How does a protein get a grip on a helical surface where greasy side chains lie intermixed with charged ones? It has to cover leucine, valine and aromatic rings while leaving nearby lysine, arginine and glutamate with either water or a polar partner. That is the problem facing a nanobody (VHH) at this site on the catalytic domain of a dual specificity phosphatase from a viral metagenome.

The target sequence is: MSQVTENIWIGSYQDVCNDELLNERKITHVLCCGEELDLRAGYPYSKDRIGHKIPIEDNMADEKTLDRFMEGAAKLNEWISQGRRIIVHCMAGMSRSVSVVITYLIVYKGWSYQTAYTLVKLRRWQTNIHPEFVELLEEMNPSFTHP

The starting nanobody is: QVQLVESGGGLVQAGGSLRLSCAASGRLSGLLAIGWFRQAPGKEREIVGAIIKVPGFTYYADSVRGRVTISRDYAQNTVYLQMNSLKPEDTAVYYCAALLKYRLGGGFYFTGKFYWGQGTQVTVSS

Folding the sequences together gives this model.
Amino acid sequence: MSQVTENIWIGSYQDVCNDELLNERKITHVLCCGEELDLRAGYPYSKDRIGHKIPIEDNMADEKTLDRFMEGAAKLNEWISQGRRIIVHCMAGMSRSVSVVITYLIVYKGWSYQTAYTLVKLRRWQTNIHPEFVELLEEMNPSFTHP
Amino acid sequence: QVQLVESGGGLVQAGGSLRLSCAASGRLSGLLAIGWFRQAPGKEREIVGAIIKVPGFTYYADSVRGRVTISRDYAQNTVYLQMNSLKPEDTAVYYCAALLKYRLGGGFYFTGKFYWGQGTQVTVSS
Repeated sequence: MSQVTENIWIGSYQDVCNDELLNERKITHVLCCGEELDLRAGYPYSKDRIGHKIPIEDNMADEKTLDRFMEGAAKLNEWISQGRRIIVHCMAGMSRSVSVVITYLIVYKGWSYQTAYTLVKLRRWQTNIHPEFVELLEEMNPSFTHP
Repeated sequence: QVQLVESGGGLVQAGGSLRLSCAASGRLSGLLAIGWFRQAPGKEREIVGAIIKVPGFTYYADSVRGRVTISRDYAQNTVYLQMNSLKPEDTAVYYCAALLKYRLGGGFYFTGKFYWGQGTQVTVSS
């Protein structure tokens, strides 16, 4: 798992199933970005941790994908404002979870896609965003960066 | 093709200093970041620090912050890693890396690709 900001880690499903790893990082909050993953029934996040699920399909964008990215980013913003330590994951931690974190950086921190992508890729070199997600993320770049 | 060649690795005493060099050759068109990663035995490769071209700042990992400096000689196309106050935990293979953007098929969207050097061993004895 990779720390990409002060409060945000990105990891795989295997990482979140490793309670010792999460305890070592003092992770208290889990954002699941995998449609196929069951957060509510899941032992990996249920003991002393708060979970939330954003069901995003792997390897395809559909009519709900942008709204899912925005919902995940809003949840991240809420938890970060409370000083929480968060892991954002999907199955591999390479595309869906990365996309949600990049959405947060663009929308709530005002970063360009290029800057957000560069910093995440440097801190998590495994980053490999599906092209249909990249298309959505590129279109988020705020045009208000200045008149 | 971008080629990266590291030099300056070696054995150094704890508390000592070492300067690594990375000579870059080939085209760096579309450079997003250039810098240094390291890999200790049995561990994953991790960032040490990188110069991010836009907006133009240098990132350092917390484990080395305050002890390392990355600089770039644009005329010689060389990137340096100055390491001070070295600890046994800094023992690793150090890799120069360049992250270049390229457009996805169909024109308007991009992703990044790393180009790696061969690595240079740094060993810090106590």

Every structure and change in binding described here is a computer prediction, not an experimental observation. Residues are numbered sequentially along each chain, not by an antibody scheme. Each mutant is built on and compared with the reference, the best design up to that point.

What happens with L99Q+T111W, two swaps in the nanobody's CDR3? The pair is predicted to destabilize the complex severely. In the reference, L99 rests against the target's T118 and K121, and T111 hydrogen-bonds to the target's Y117. The mutant cannot be placed reliably on the target. A polar glutamine may spoil the packing, or tryptophan may be too large, but the two effects cannot be separated.

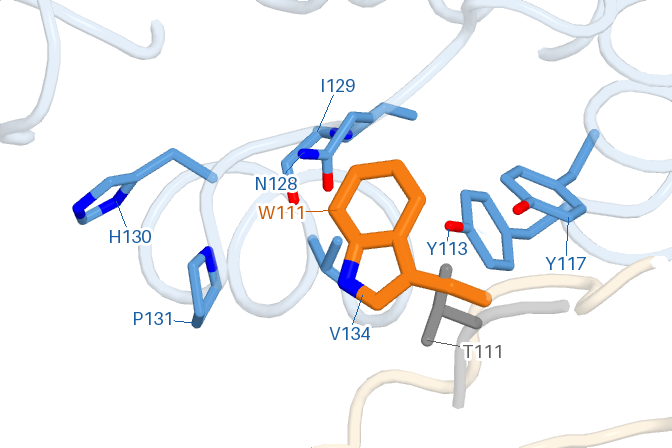
T111W, overlaid on the earlier design's pose near target Y117, I129 and V134, with the old side chain gray, the new one orange and target residues blue. The close-ups each come from a single predicted structure, whose polar contacts are dashed; a bond that most other predictions lack is treated as absent in the text.

How does L32K in CDR1 fare? Computed binding goes down sharply. The leucine lies against the target's Q114, whereas the lysine mutant has no trustworthy bound structure. One plausible reading is that a charge is costly in this partly covered spot.

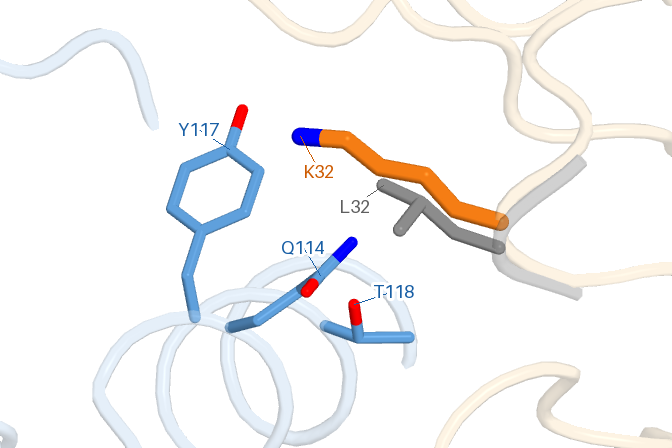
L32K with target Q114, Y117 and T118.

What does Y109S do in CDR3? This mutant is predicted to bind better and becomes the reference. Tyrosine lies across the target's V134, E135 and E138 and hydrogen-bonds to its E139. Serine instead hydrogen-bonds to target E138, against which the binder's F110 stops packing. Perhaps a small polar side chain leaves these glutamates better hydrated than a ring does, so that less contact is worth more.

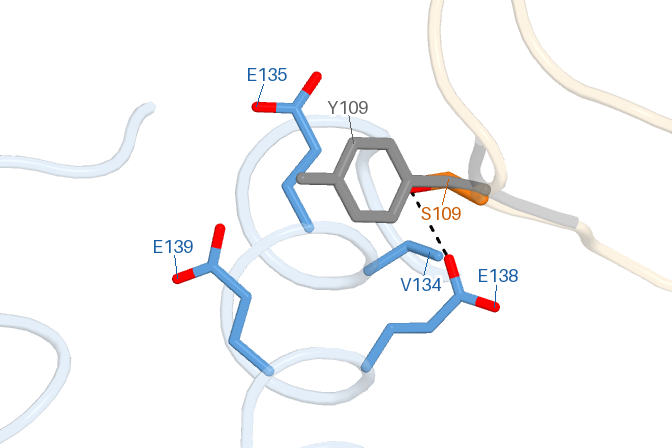
Y109S with target V134, E135, E138 and E139.

What if T111I trades a CDR3 hydroxyl for hydrocarbon? The swap is predicted to be tolerated, with no clear gain, so threonine stays. Its hydrogen bond to the target's Y117 gives way to packing on that same residue. Both side chains are branched and fairly compact, and either kind of contact seems to serve.

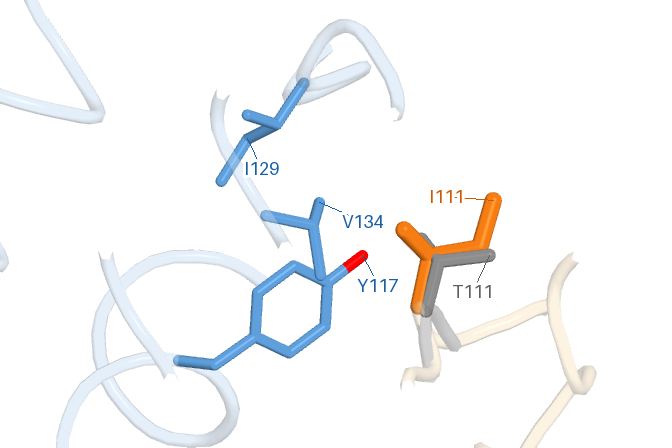
T111I with target Y117, I129 and V134.

And F114Q, near the end of CDR3? It is predicted to be very damaging. The phenylalanine nestles among the target's K121, L122 and W125, and with glutamine no dependable binding arrangement emerges. An amide is probably a poor substitute for a ring against leucine, tryptophan and the hydrocarbon stem of lysine.

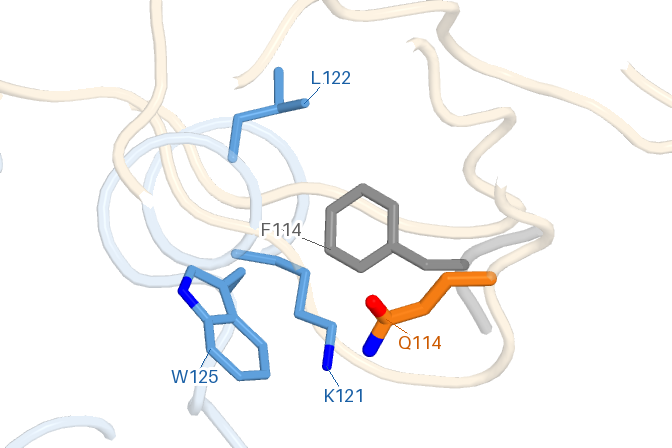
F114Q, overlaid on the earlier design's pose, with target K121, L122 and W125.

What comes of enlarging a CDR2 ring with Y59W? The mutant is predicted to bind worse. Tryptophan leans on the target's R123 as tyrosine does, but the binder's F57 loses its contact with target L119. The larger ring may disturb its neighbour.

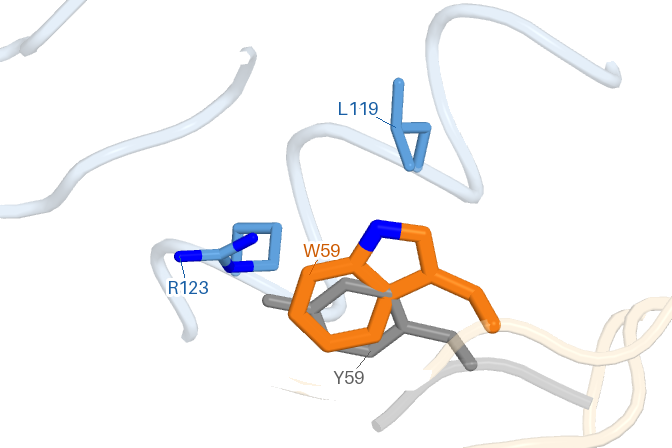
Y59W with target L119 and R123.

What about Y59F, which removes only the hydroxyl? Computed binding is essentially unchanged, and the reference keeps tyrosine. Phenylalanine still sits against the target's R123, which suggests that the six-membered ring does most of the work here.

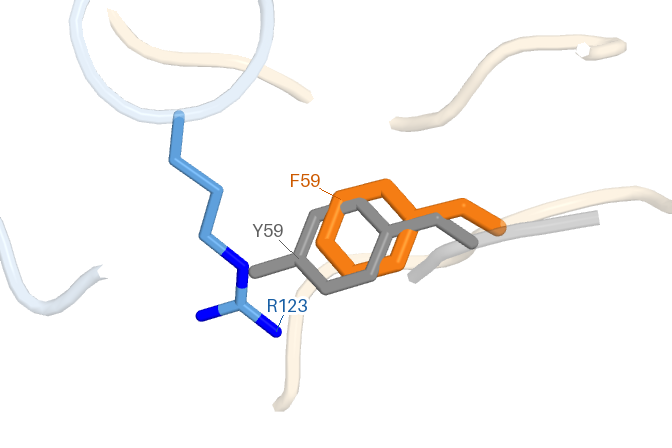
Y59F with target R123.

What follows when V54G removes a CDR2 side chain? The swap is predicted to destabilize the complex. Valine only grazes the target's Q114 and T115, and glycine makes no lasting contact. Elsewhere, binder F57 parts from target L119, and binder L104 from target V134. Glycine's flexibility may loosen the loop and shift how the nanobody sits.

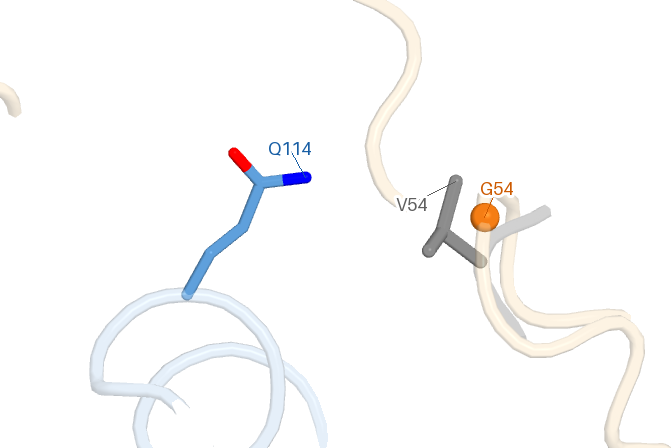
V54G with target Q114.

How does the complex respond to F108D in CDR3? Computed binding goes up, and this swap joins Y109S in the reference. Old and new side chains alike merely brush the target's E138, while the binder's T111 moves from hydrogen bonding to packing with target Y117. These contacts do not explain the gain, though aspartate may suit a largely exposed position better than phenylalanine.

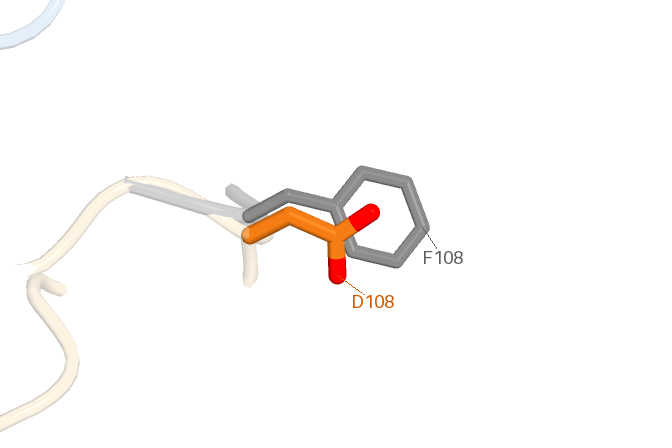
F108D, with no target residue near enough to be drawn.

What is the effect of P55S in CDR2? It is predicted to be neutral and is not kept. Proline's contact with the target's T115 disappears, while the binder's framework residue F37 picks up target W125. The changes may offset each other, or both may be minor.

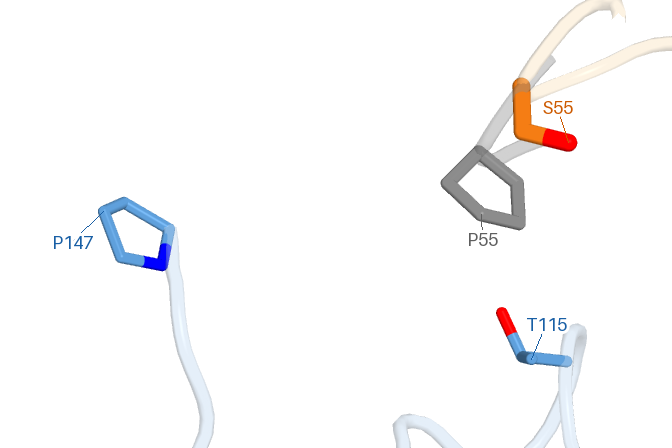
P55S with target T115 and P147.

What if G112L adds a side chain to CDR3? The mutant is predicted to bind about as well as the reference, which keeps glycine. A backbone hydrogen bond to the target's Y117 is replaced by leucine packing against its Y117, T118 and K121. Binder F37 and L99 gain contacts with target W125 and L122, respectively, while at target Y117 binder L32 loses contact and binder T111 returns from packing to hydrogen bonding. Additional packing evidently need not bring a net benefit.

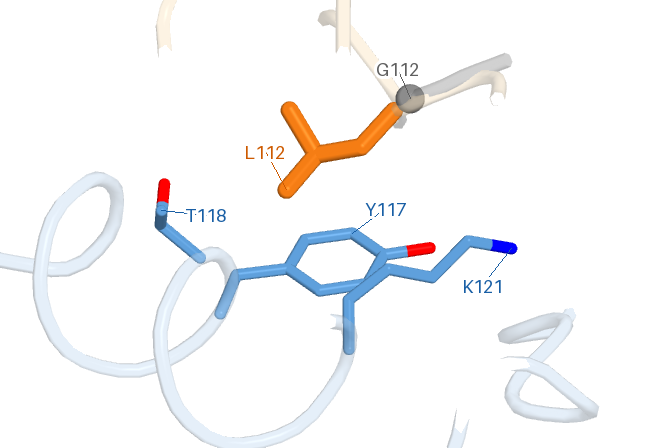
G112L with target Y117, T118 and K121.

What does S109Y do, restoring tyrosine now that the binder carries D108? It is predicted to bind far worse. Serine in this reference only skims the target's V134, E135 and E138. Tyrosine presses on both glutamates and hydrogen-bonds to E135, and binder T111 trades packing for a hydrogen bond with target Y117. Once again, covering this acidic patch with a ring appears to cost more than the contacts repay.

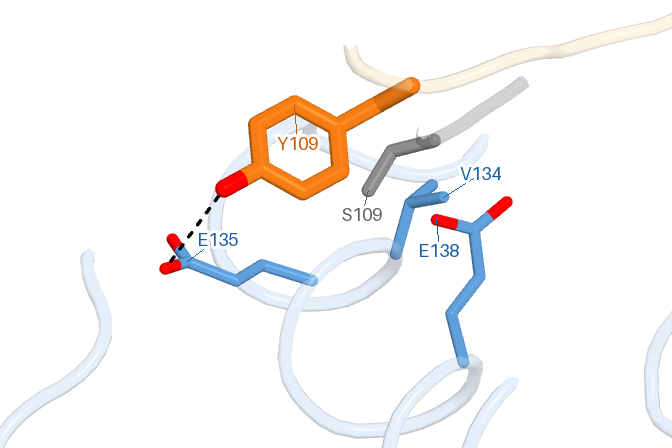
S109Y with target V134, E135 and E138.

How about S109W+F114V, enlarging one CDR3 residue and shrinking another? Computed binding falls steeply. Tryptophan scarcely reaches the target's E138, and valine retains only a glancing touch on target K121, giving up phenylalanine's hold on target L122 and W125. Binder L32 and T111 also stop packing on target Y117. Earlier mutants cast suspicion on both swaps, so neither can take the blame alone.

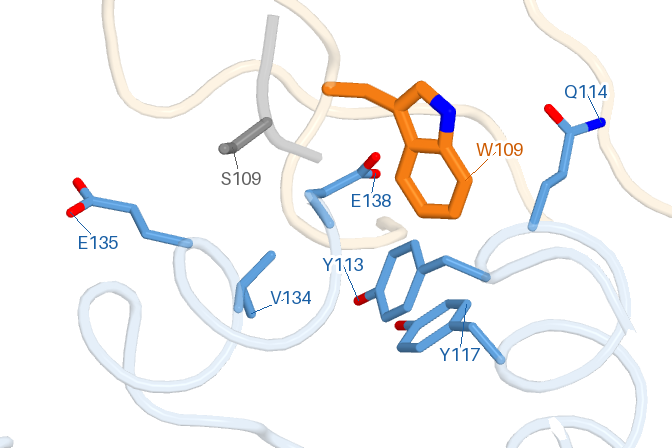
S109W with target residues including V134, E135 and E138.

What results from R103P+F110W, also in CDR3? The pair is predicted to be advantageous, and both swaps enter the reference. Binder position 103 has no persistent target contact before or after. Tryptophan keeps phenylalanine's packing on the target's Y113 and Q114 and extends it to Y117; the backbone hydrogen bond to target E138 remains, while that to Y113 goes. Binder L32 and T111 cease packing on Y117, and T111 regains its hydrogen bond there. The broader ring may fit better, or proline may stiffen the loop, but neither swap is tested alone.

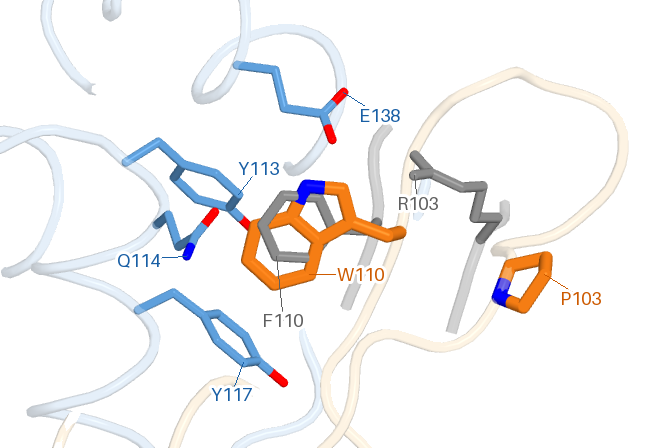
R103P+F110W with target Y113, Q114, Y117 and E138.

What happens when F57M replaces a CDR2 ring with a flexible chain? It is predicted to be tolerated, and the reference stands. Phenylalanine rests on the target's L119, whereas methionine finds no regular partner. That contact thus looks dispensable, and its loss alone probably does not explain the results for Y59W and V54G.

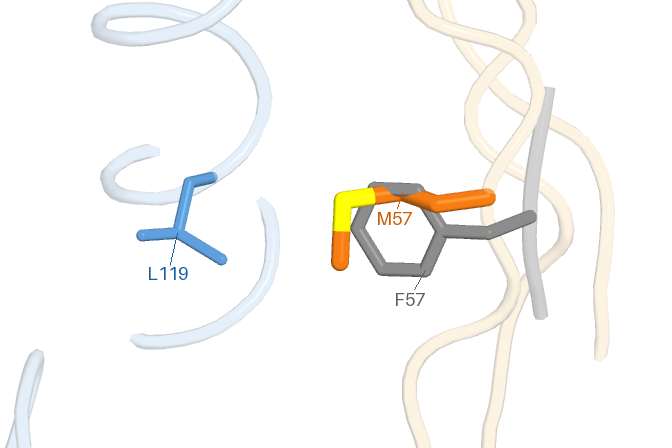
F57M with target L119.

How does a positive charge behave in CDR2, as in Y59R? Computed binding goes down. In this reference, tyrosine both packs against and hydrogen-bonds to the target's R123. Arginine gives up both and lies against target L119 instead, possibly because the like charges repel.

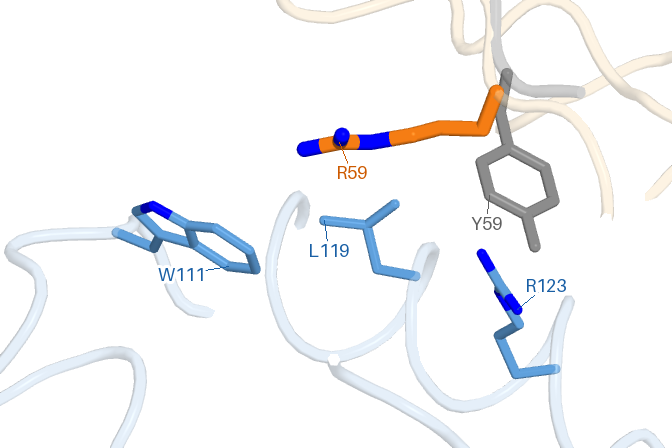
Y59R with target W111, L119 and R123.

And what does T58N do in the same loop? Predicted binding hardly moves, so threonine is retained. Neither residue engages the target consistently, which fits a position facing away from the interface.

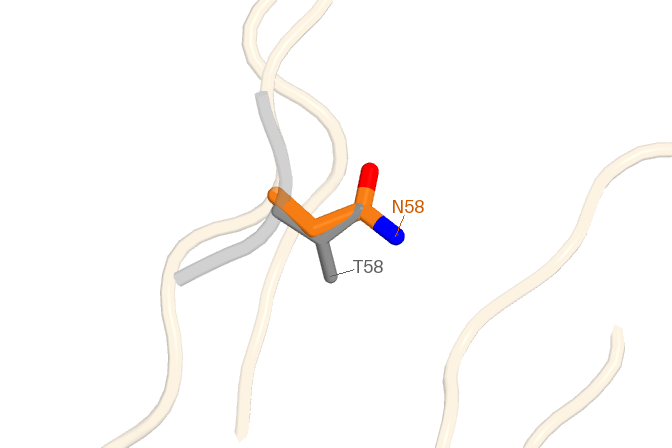
T58N, with no target residue close enough to be shown.

The best design overall carries R103P+F108D+Y109S+F110W. It is predicted to bind far better than the starting nanobody, and its interface is modelled with confidence.

Its sequence is: QVQLVESGGGLVQAGGSLRLSCAASGRLSGLLAIGWFRQAPGKEREIVGAIIKVPGFTYYADSVRGRVTISRDYAQNTVYLQMNSLKPEDTAVYYCAALLKYPLGGGDSWTGKFYWGQGTQVTVSS

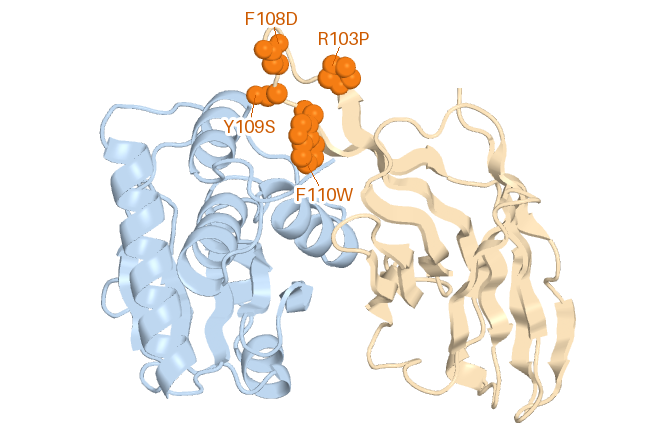
The whole final complex, with the target pale blue, the binder pale orange and side chains that differ from the start as orange spheres.

So what does this target want from a binder? The predictions favor a hydrophobic cradle around its L122, supplied by binder A33, F37, I47, A50, I52 and F114, although only the last of these is probed here. They favor keeping that phenylalanine, which also meets target K121 and W125, along with binder L32 beside target Q114, valine at binder position 54, and tyrosine or phenylalanine at 59 against target R123. In CDR3, they favor a compact residue at 111 beside target Y117, aspartate at 108, a small polar serine at 109 by the target's glutamates, and W110 together with P103.

The predictions argue against a large ring at binder position 109, lysine at 32, glutamine at 114, glycine at 54, tryptophan or arginine at 59, and the combination L99Q+T111W. On the whole, they favor close nonpolar packing at the centre of the site and a light, polar touch at its acidic edge.